# Mutating a minibinder against ribosomal protein uL29

The target is large ribosomal subunit protein uL29 from Sorangium cellulosum.

Target sequence: MKAKDLRERTTEHLRELEKSLAAGLFEARFKNFTNRLNDTATIRKAKRDLARVKTILTQRARAEEKA

Starting binder: GIERYLEGLPEEDKEEILEHLEFVKDQGIPVSEAIRILIKLAKEAGTARALIFLRHIIAALLYLADEGVIPVSEEDRKEAIEILRENGPFLLSQ

The two are predicted to dock like this:
Amino acid sequence: MKAKDLRERTTEHLRELEKSLAAGLFEARFKNFTNRLNDTATIRKAKRDLARVKTILTQRARAEEKA
Amino acid sequence: GIERYLEGLPEEDKEEILEHLEFVKDQGIPVSEAIRILIKLAKEAGTARALIFLRHIIAALLYLADEGVIPVSEEDRKEAIEILRENGPFLLSQ
């Protein structure tokens, strides 16, 4: 997902997306382990998307504290 | 401690279980939601390996929740118990 598109979303939407990405990553790790598959590309993409969402949320929280 | 819930597993399986537990804690995934996801996926896989892994993770999650390592609300705890009751036959199958 592009950072520009993420920064245009509401904080509430980003929190929902964060939870969805975390659950999806948990599912992907379990599936890969139990099926003896190694789909690292999917896991890496999910990790990047989650990290980007978390960064934006942290930046917004810091901006609110300065007000 | 947690080691008793990992006994009898190859070292690589122990490491993967520990990583799953750490992820639940770090991401704040509710214990009931984690259990629901794991049961769904183990049923979809339909293998003994997935069921064995599921059983170990669930036991370890409940232990860590009882120890306070993974925070769990009263509502989340009640939901987890209900999920385990509903899926008891599957969880106890060989």
């Amino acid at each position: 997902m592009k950072a520009k598109d993420l920064r245009e979303r509401t904080t509430e939407h980003l929190r929902e997306l964060e939870k969805s990405l975390a659950a999806g990553l948990f599912e992907a790790r379990f599936k890969n382990f139990t099926n003896r598959l190694n789909d690292t590309a999917t896991i890496r993409k999910a990790k990047r998307d989650l990290a980007r969402v978390k960064t934006i949320l942290t930046q917004r929280a810091r901006a609110e504290e300065k007000a | 401690g947690i080691e008793r819930y990992l006994e009898g597993l190859p070292e690589e399986d122990k490491e993967e279980i520990l990583e799953h537990l750490e992820f639940v804690k770090d991401q704040g995934i509710p214990v009931s939601e984690a259990i629901r996801i794991l049961i769904k996926l183990a049923k979809e896989a339909g293998t003994a390996r997935a069921l064995i892994f599921l059983r170990h993770i669930i036991a370890a999650l409940l232990y860590l929740a009882d120890e306070g390592v993974i925070p769990v609300s009263e509502e989340d705890r009640k939901e987890a118990i209900e999920i385990l009751r509903e899926n008891g036959p599957f969880l106890l199958s060989q």

All structures and effects on binding here are a model's computed estimates, not measurements.

## Aspartate in place of Leu41

The binder's Leu41, in helix 3, touches the target's Glu27, Phe30 and Lys31. How does a variant with aspartate here compare with the starting binder?

It outperforms the start in predicted affinity and becomes the running best. Asp41 keeps those neighbours, and its backbone hydrogen-bonds to the target's Arg36. That bond may outweigh the cost of bringing a negative charge near Glu27.

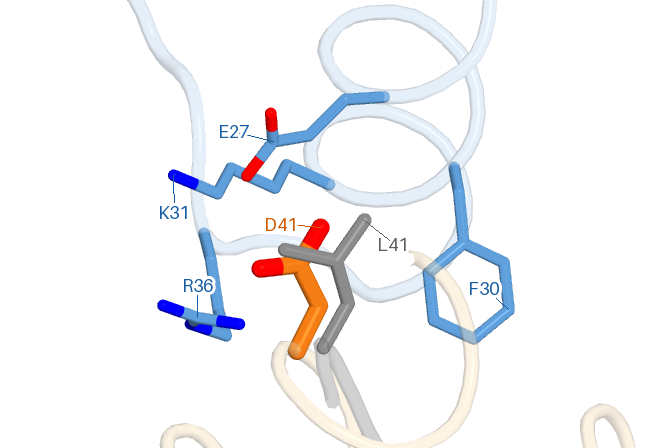
Aspartate (orange) in place of Leu41 (gray), with the target's Glu27, Phe30, Lys31 and Arg36 (blue). These views use one predicted model apiece and draw its polar contacts as dashes; a bond that most other predictions lack is treated as absent in the text.

## Proline in place of Ala48

The binder's Ala48, in helix 4, makes no lasting target contact. Does proline here strengthen, weaken or preserve binding?

It weakens it, by this estimate, and the model cannot place the binder reliably. Proline lacks a backbone amide hydrogen and may disturb the helix.

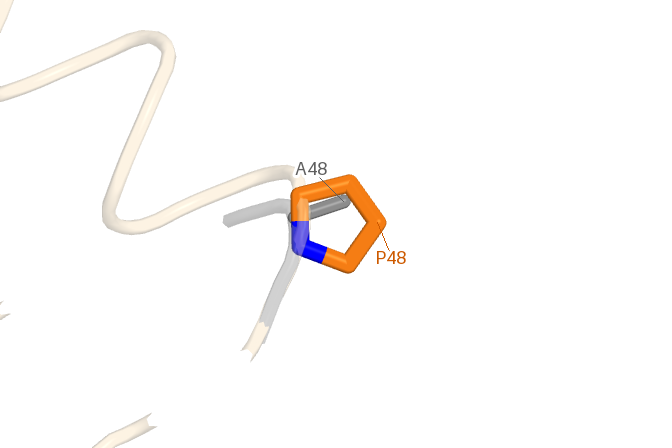
Proline in place of Ala48, with no target residue near enough to draw.

## Methionine in place of Gln27

In helix 2, the binder's Gln27 touches the target's Ala22 and hydrogen-bonds to its Lys54. Would methionine be a gain or a loss?

A large predicted loss, with no trustworthy pose. Methionine is a poor hydrogen-bond partner for lysine, which may be the reason.

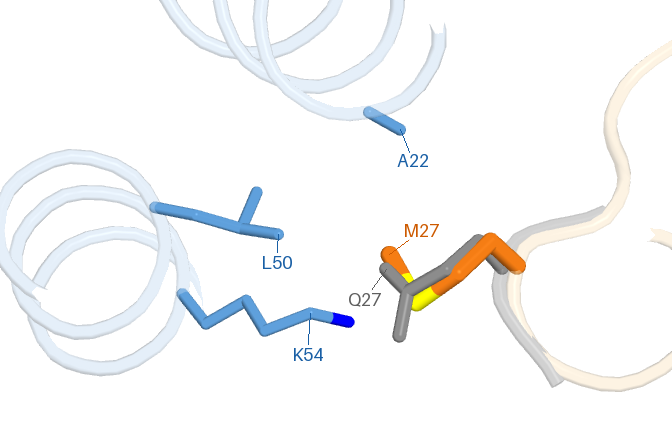
Methionine in place of Gln27, with the target's Ala22, Leu50 and Lys54.

## Lysine in place of Ile37

The binder's Ile37, in helix 3, rests against the target's Ala23, Phe26 and Glu27. Does lysine here improve binding?

No, predicted binding is far worse, and the arrangement of the complex becomes uncertain. Although lysine could pair with Glu27, its charge probably suits the nonpolar patch around Phe26 poorly.

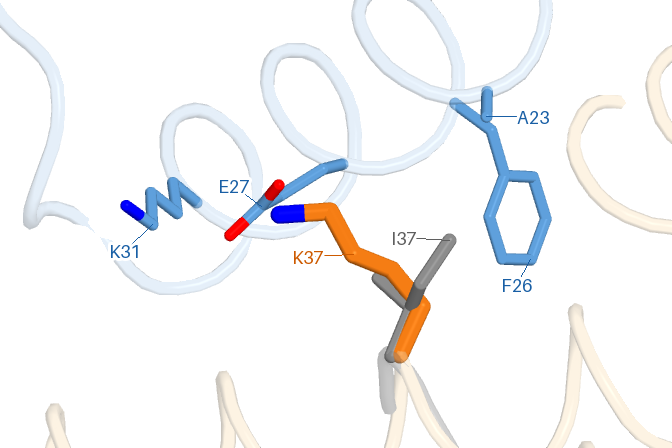
Lysine in place of Ile37, overlaid on the earlier pose, with the target's Ala23, Phe26, Glu27 and Lys31.

## Methionine in place of Glu16

The binder's Glu16, in helix 2, forms a salt bridge with the target's Arg29 and touches its Phe33. How does methionine compare?

It falls short of the running best in predicted affinity, and no dependable pose emerges. A neutral side chain cannot form the salt bridge, which may matter in this design.

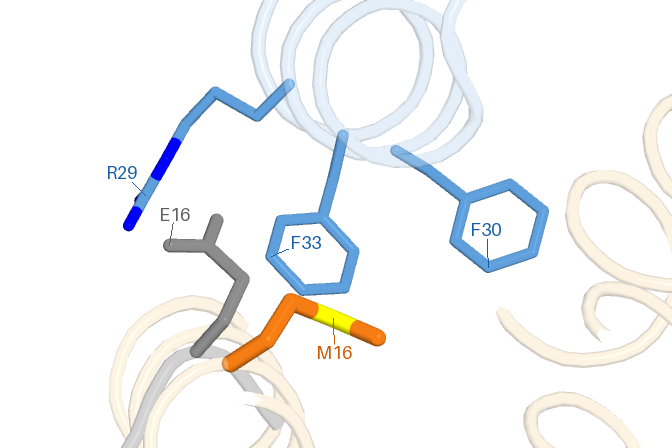
Methionine in place of Glu16, with the target's Arg29, Phe30 and Phe33.

## Tyrosine in place of Glu16

Does tyrosine at the same binder position, beside the target's Arg29 and Phe33, strengthen, weaken or preserve binding?

It weakens it greatly, by this estimate, leaving the binder's placement in doubt. Tyrosine also removes the charge, and its rigid ring may be harder to accommodate than flexible methionine.

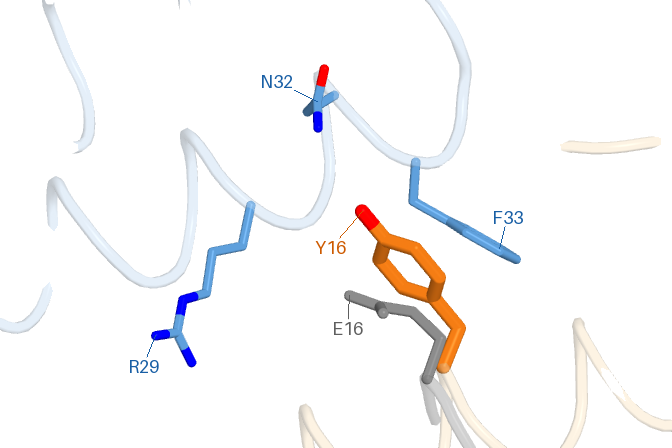
Tyrosine in place of Glu16, with the target's Arg29, Asn32 and Phe33.

## Glycine in place of Ala34, isoleucine in place of Ala50, valine in place of Phe53

The binder's Ala34, in helix 3, touches the target's Phe26, while Ala50 and Phe53, in helix 4, meet the target's Thr34 and Phe33 respectively. Would these mutations together be a gain or a loss?

A large loss in the model, which settles on no convincing complex. Glycine may loosen its helix, isoleucine may crowd its site and valine may leave a gap, but their effects cannot be separated.

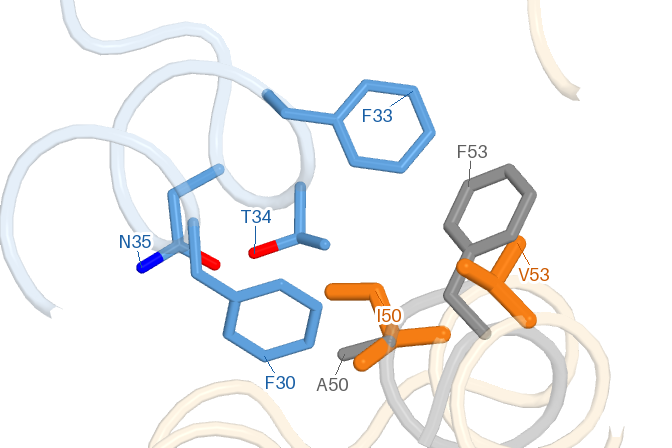
Isoleucine in place of Ala50 and valine in place of Phe53, with the target's Phe30, Phe33, Thr34 and Asn35.

## Phenylalanine in place of Ile57

The binder's Ile57, in helix 4, lies against the target's Phe30. Does phenylalanine here improve binding?

Yes, predicted binding rises sharply, and the mutation joins Asp41 in the running best. Phe57 meets the target's Phe26. Elsewhere, the binder's Ala42 reaches the target's Phe30, and Asp41 gains a salt bridge with the target's Arg36. The larger ring probably fills the space beside the target's aromatic residues better.

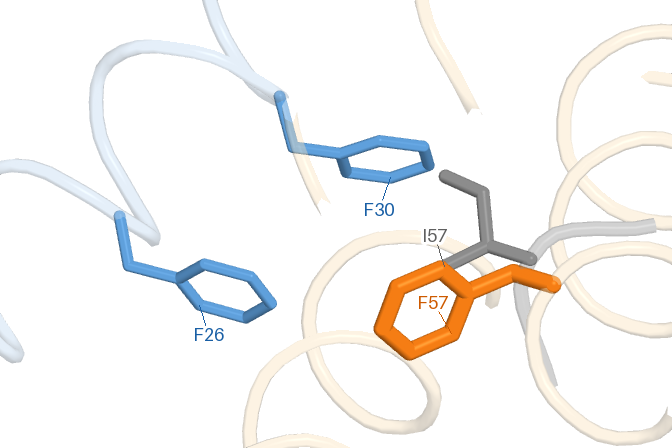
Phenylalanine in place of Ile57, with the target's Phe26 and Phe30.

## Valine in place of Asp41

The binder's Asp41 touches the target's Glu27, Phe30 and Lys31 and holds its Arg36 by a salt bridge and a hydrogen bond. How does valine compare?

It falls far short of the running best in predicted affinity. Val41 keeps the packing but loses both links to Arg36, and the binder's Glu16 loses its salt bridge. In this setting, apparently, nothing compensates.

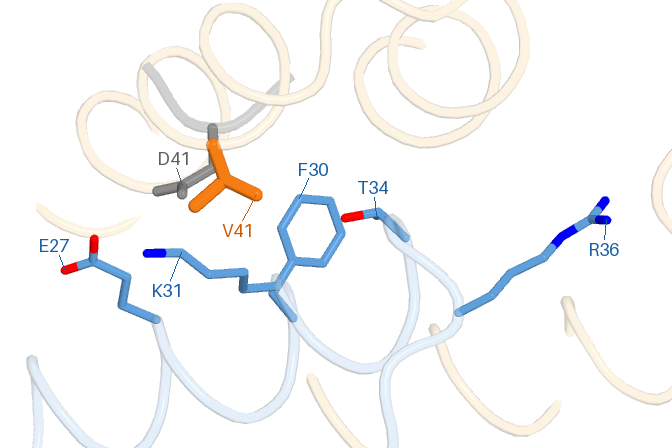
Valine in place of Asp41, with the target's Glu27, Phe30, Lys31 and Arg36.

## Aspartate in place of Glu16, valine in place of Asp41, leucine in place of Phe53

The binder's Glu16 and Asp41 pair with the target's Arg29 and Arg36 respectively, and its Phe53 touches the target's Phe30 and Phe33. Does this combination strengthen, weaken or preserve binding?

It weakens it, by this estimate. Both salt bridges disappear, and Leu53 trades the target's Phe30 for Thr34. The binder's Ile17 and His20 now reach Phe33, perhaps offsetting part of the loss.

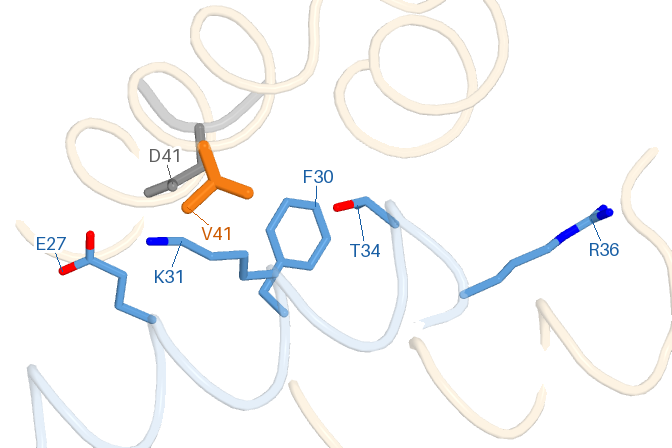
Valine in place of Asp41 within the combined variant, with the target's Glu27, Phe30, Lys31 and Arg36.

## Alanine in place of Leu38

The binder's Leu38, in helix 3, spans the target's Phe26 and Phe30. Would alanine be a gain or a loss?

A large predicted loss. Ala38 reaches only Phe30, and with the surrounding side chains unchanged, its small methyl group probably leaves a hollow.

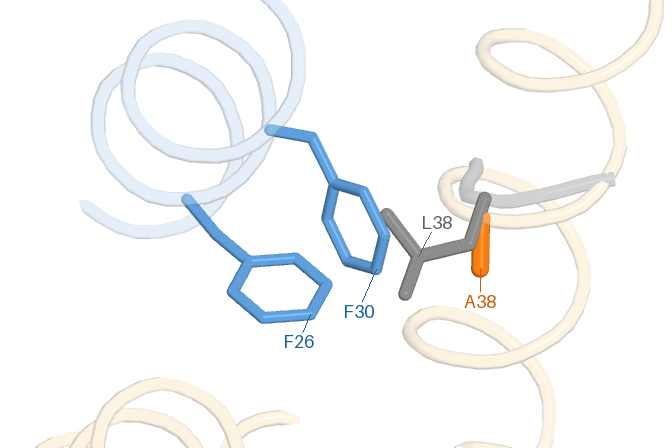
Alanine in place of Leu38, with the target's Phe26 and Phe30.

## Leucine in place of Phe53

The binder's Phe53 sits against the target's Phe30 and Phe33. Does leucine alone improve binding?

No, modelled binding is much worse. Leu53 keeps only Phe33, while the binder's His20 loses its hydrogen bond to the Phe30 backbone and its Glu16 loses the salt bridge. Removing the ring may shift how helix 2 sits.

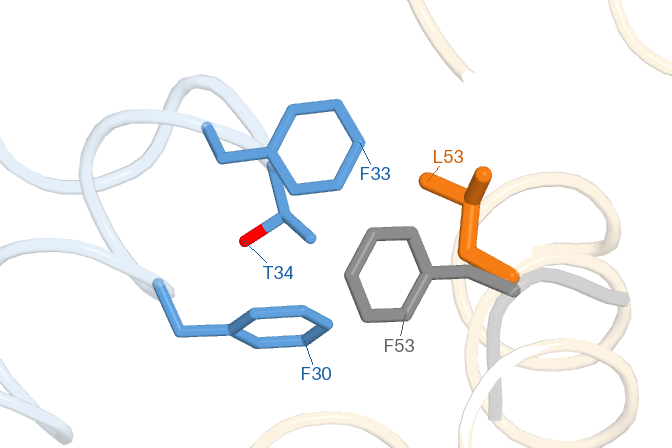
Leucine in place of Phe53, with the target's Phe30, Phe33 and Thr34.

## Lysine in place of Glu16, aspartate in place of Glu19, isoleucine in place of Ala45

In the binder's helix 2, Glu16 pairs with the target's Arg29, which Glu19 also touches. Ala45, in helix 3, meets the target's Thr34. How does this variant compare with the running best?

It falls far short in predicted affinity. Asp19 takes over the salt bridge to Arg29, Ile45 contacts the target's Phe30, and the binder's Asp41 lets go of the target's Arg36. Positive charge near Arg29 or extra bulk at position 45 could be responsible, but neither is tested alone.

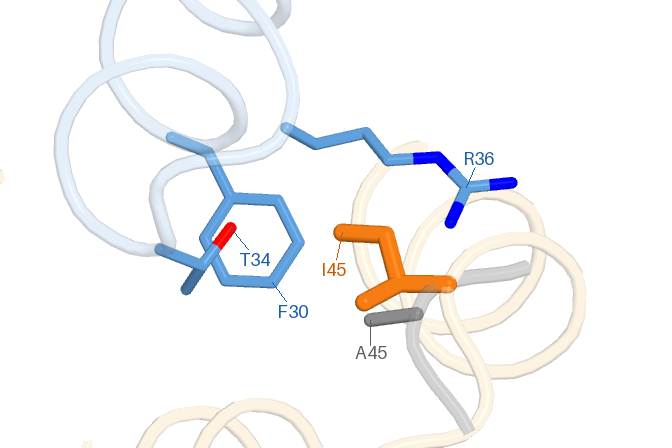
Isoleucine in place of Ala45, with the target's Phe30, Thr34 and Arg36.

## Tyrosine in place of Ile37

The binder's Ile37 nestles among the target's Ala23, Phe26 and Glu27. Does tyrosine strengthen, weaken or preserve binding?

It weakens it severely, by this estimate, and the pose is too uncertain to interpret. Together with the lysine result, this suggests a site suited to a compact, nonpolar side chain.

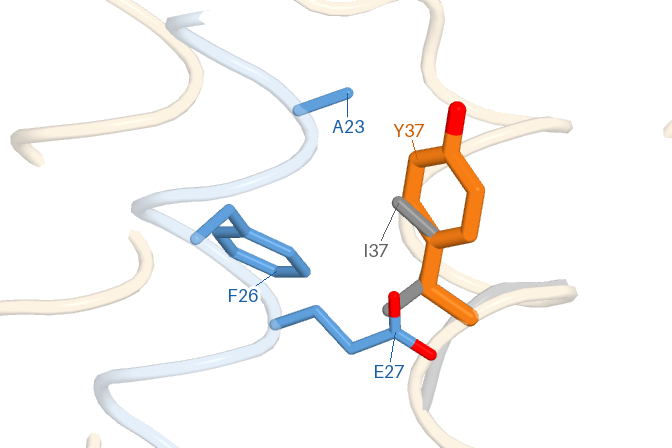
Tyrosine in place of Ile37, with the target's Ala23, Phe26 and Glu27.

## Alanine in place of Leu38, valine in place of Asp41, leucine in place of Phe53

The binder's Leu38, Asp41 and Phe53 all touch the target's Phe30, and also reach its Phe26, Arg36 and Phe33 respectively. Would mutating them together be a gain or a loss?

A predicted gain, and all three mutations enter the running best, although each alone fares far worse. On the target, Ala38 touches Phe30, Val41 touches Phe30 and Lys31, and Leu53 touches Phe33 and Thr34. The binder's Ile17 and His20 reach Phe33, and His20 adds a hydrogen bond to the backbone of the target's Arg29.

Reshaping these positions together may let the target's helix settle differently, making up for the salt bridges lost at binder positions 16 and 41. The contacts only partly explain the reversal.

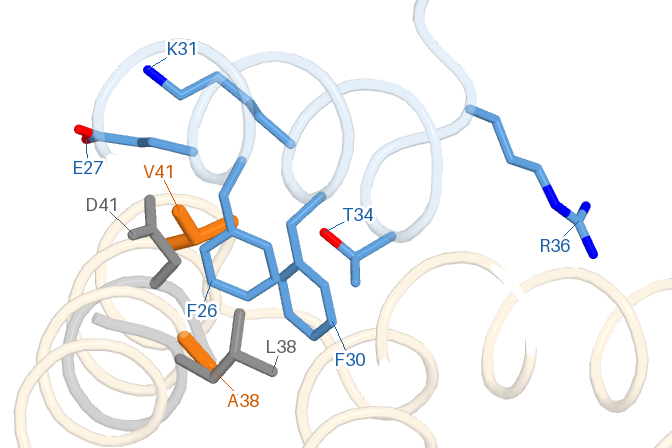
Valine in place of Asp41 and alanine in place of Leu38, with the target's Phe26, Phe30, Lys31 and Arg36.

## Tryptophan in place of His20, isoleucine in place of Gln27, leucine in place of Ala38

The binder's His20, in helix 2, lies among the target's Phe26, Arg29, Phe30 and Phe33 and hydrogen-bonds to the backbone there. Its Gln27 bonds to the target's Lys54, and its Ala38 touches Phe30. Does this more hydrophobic variant bind better?

No, it is predicted to bind far worse. Trp20 and Ile27 keep their packing partners and Leu38 regains Phe26, but the hydrogen bonds from positions 20 and 27 vanish. Their loss is a plausible cause, though restoring leucine may also undo the combined fit around Phe30.

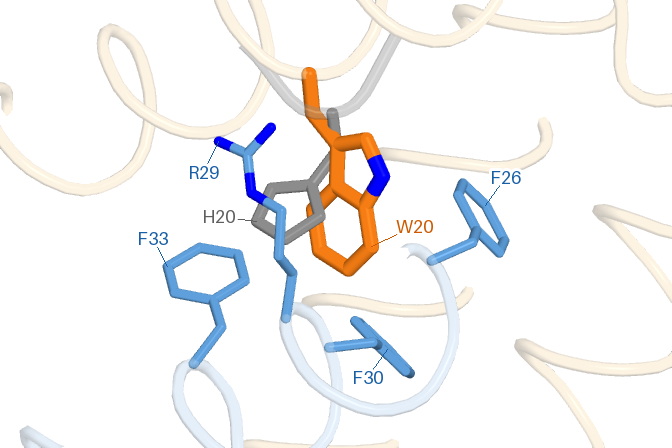
Tryptophan in place of His20, with the earlier binder overlaid on the new pose beside the target's Phe26, Arg29, Phe30 and Phe33.

## What does this target want from a binder?

The best design in the series has alanine in place of Leu38, valine in place of Leu41, leucine in place of Phe53 and phenylalanine in place of Ile57. Its predicted binding is far better than the start's, and its interface is modelled with confidence.

Its sequence: GIERYLEGLPEEDKEEILEHLEFVKDQGIPVSEAIRIAIKVAKEAGTARALILLRHFIAALLYLADEGVIPVSEEDRKEAIEILRENGPFLLSQ

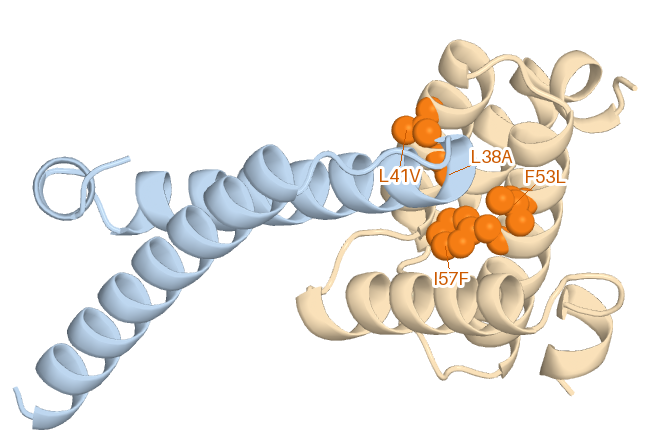
The final complex, with the target pale blue, the binder pale orange and side chains that differ from the start as orange spheres.

The predictions favor a closely fitted, largely nonpolar surface around the target's Phe26, Phe30 and Phe33. The binder's Phe23, Val24, Ile29, Ala34 and Ile37 cover the first ring, Ala38 and Val41 meet the second, and Ile17 and Leu53 help cover the third. An aromatic ring at binder position 57 gives the largest predicted gain. Positions 38, 41 and 53 act as a set: alanine, valine and leucine are favored together, but not singly.

The predictions also favor keeping the binder's hydrogen-bonding Gln27, its Glu16 and probably its His20, which is never mutated alone. They argue against lysine or tyrosine at position 37, proline at position 48, and exchanging polar contacts for hydrophobic bulk at positions 16 and 27.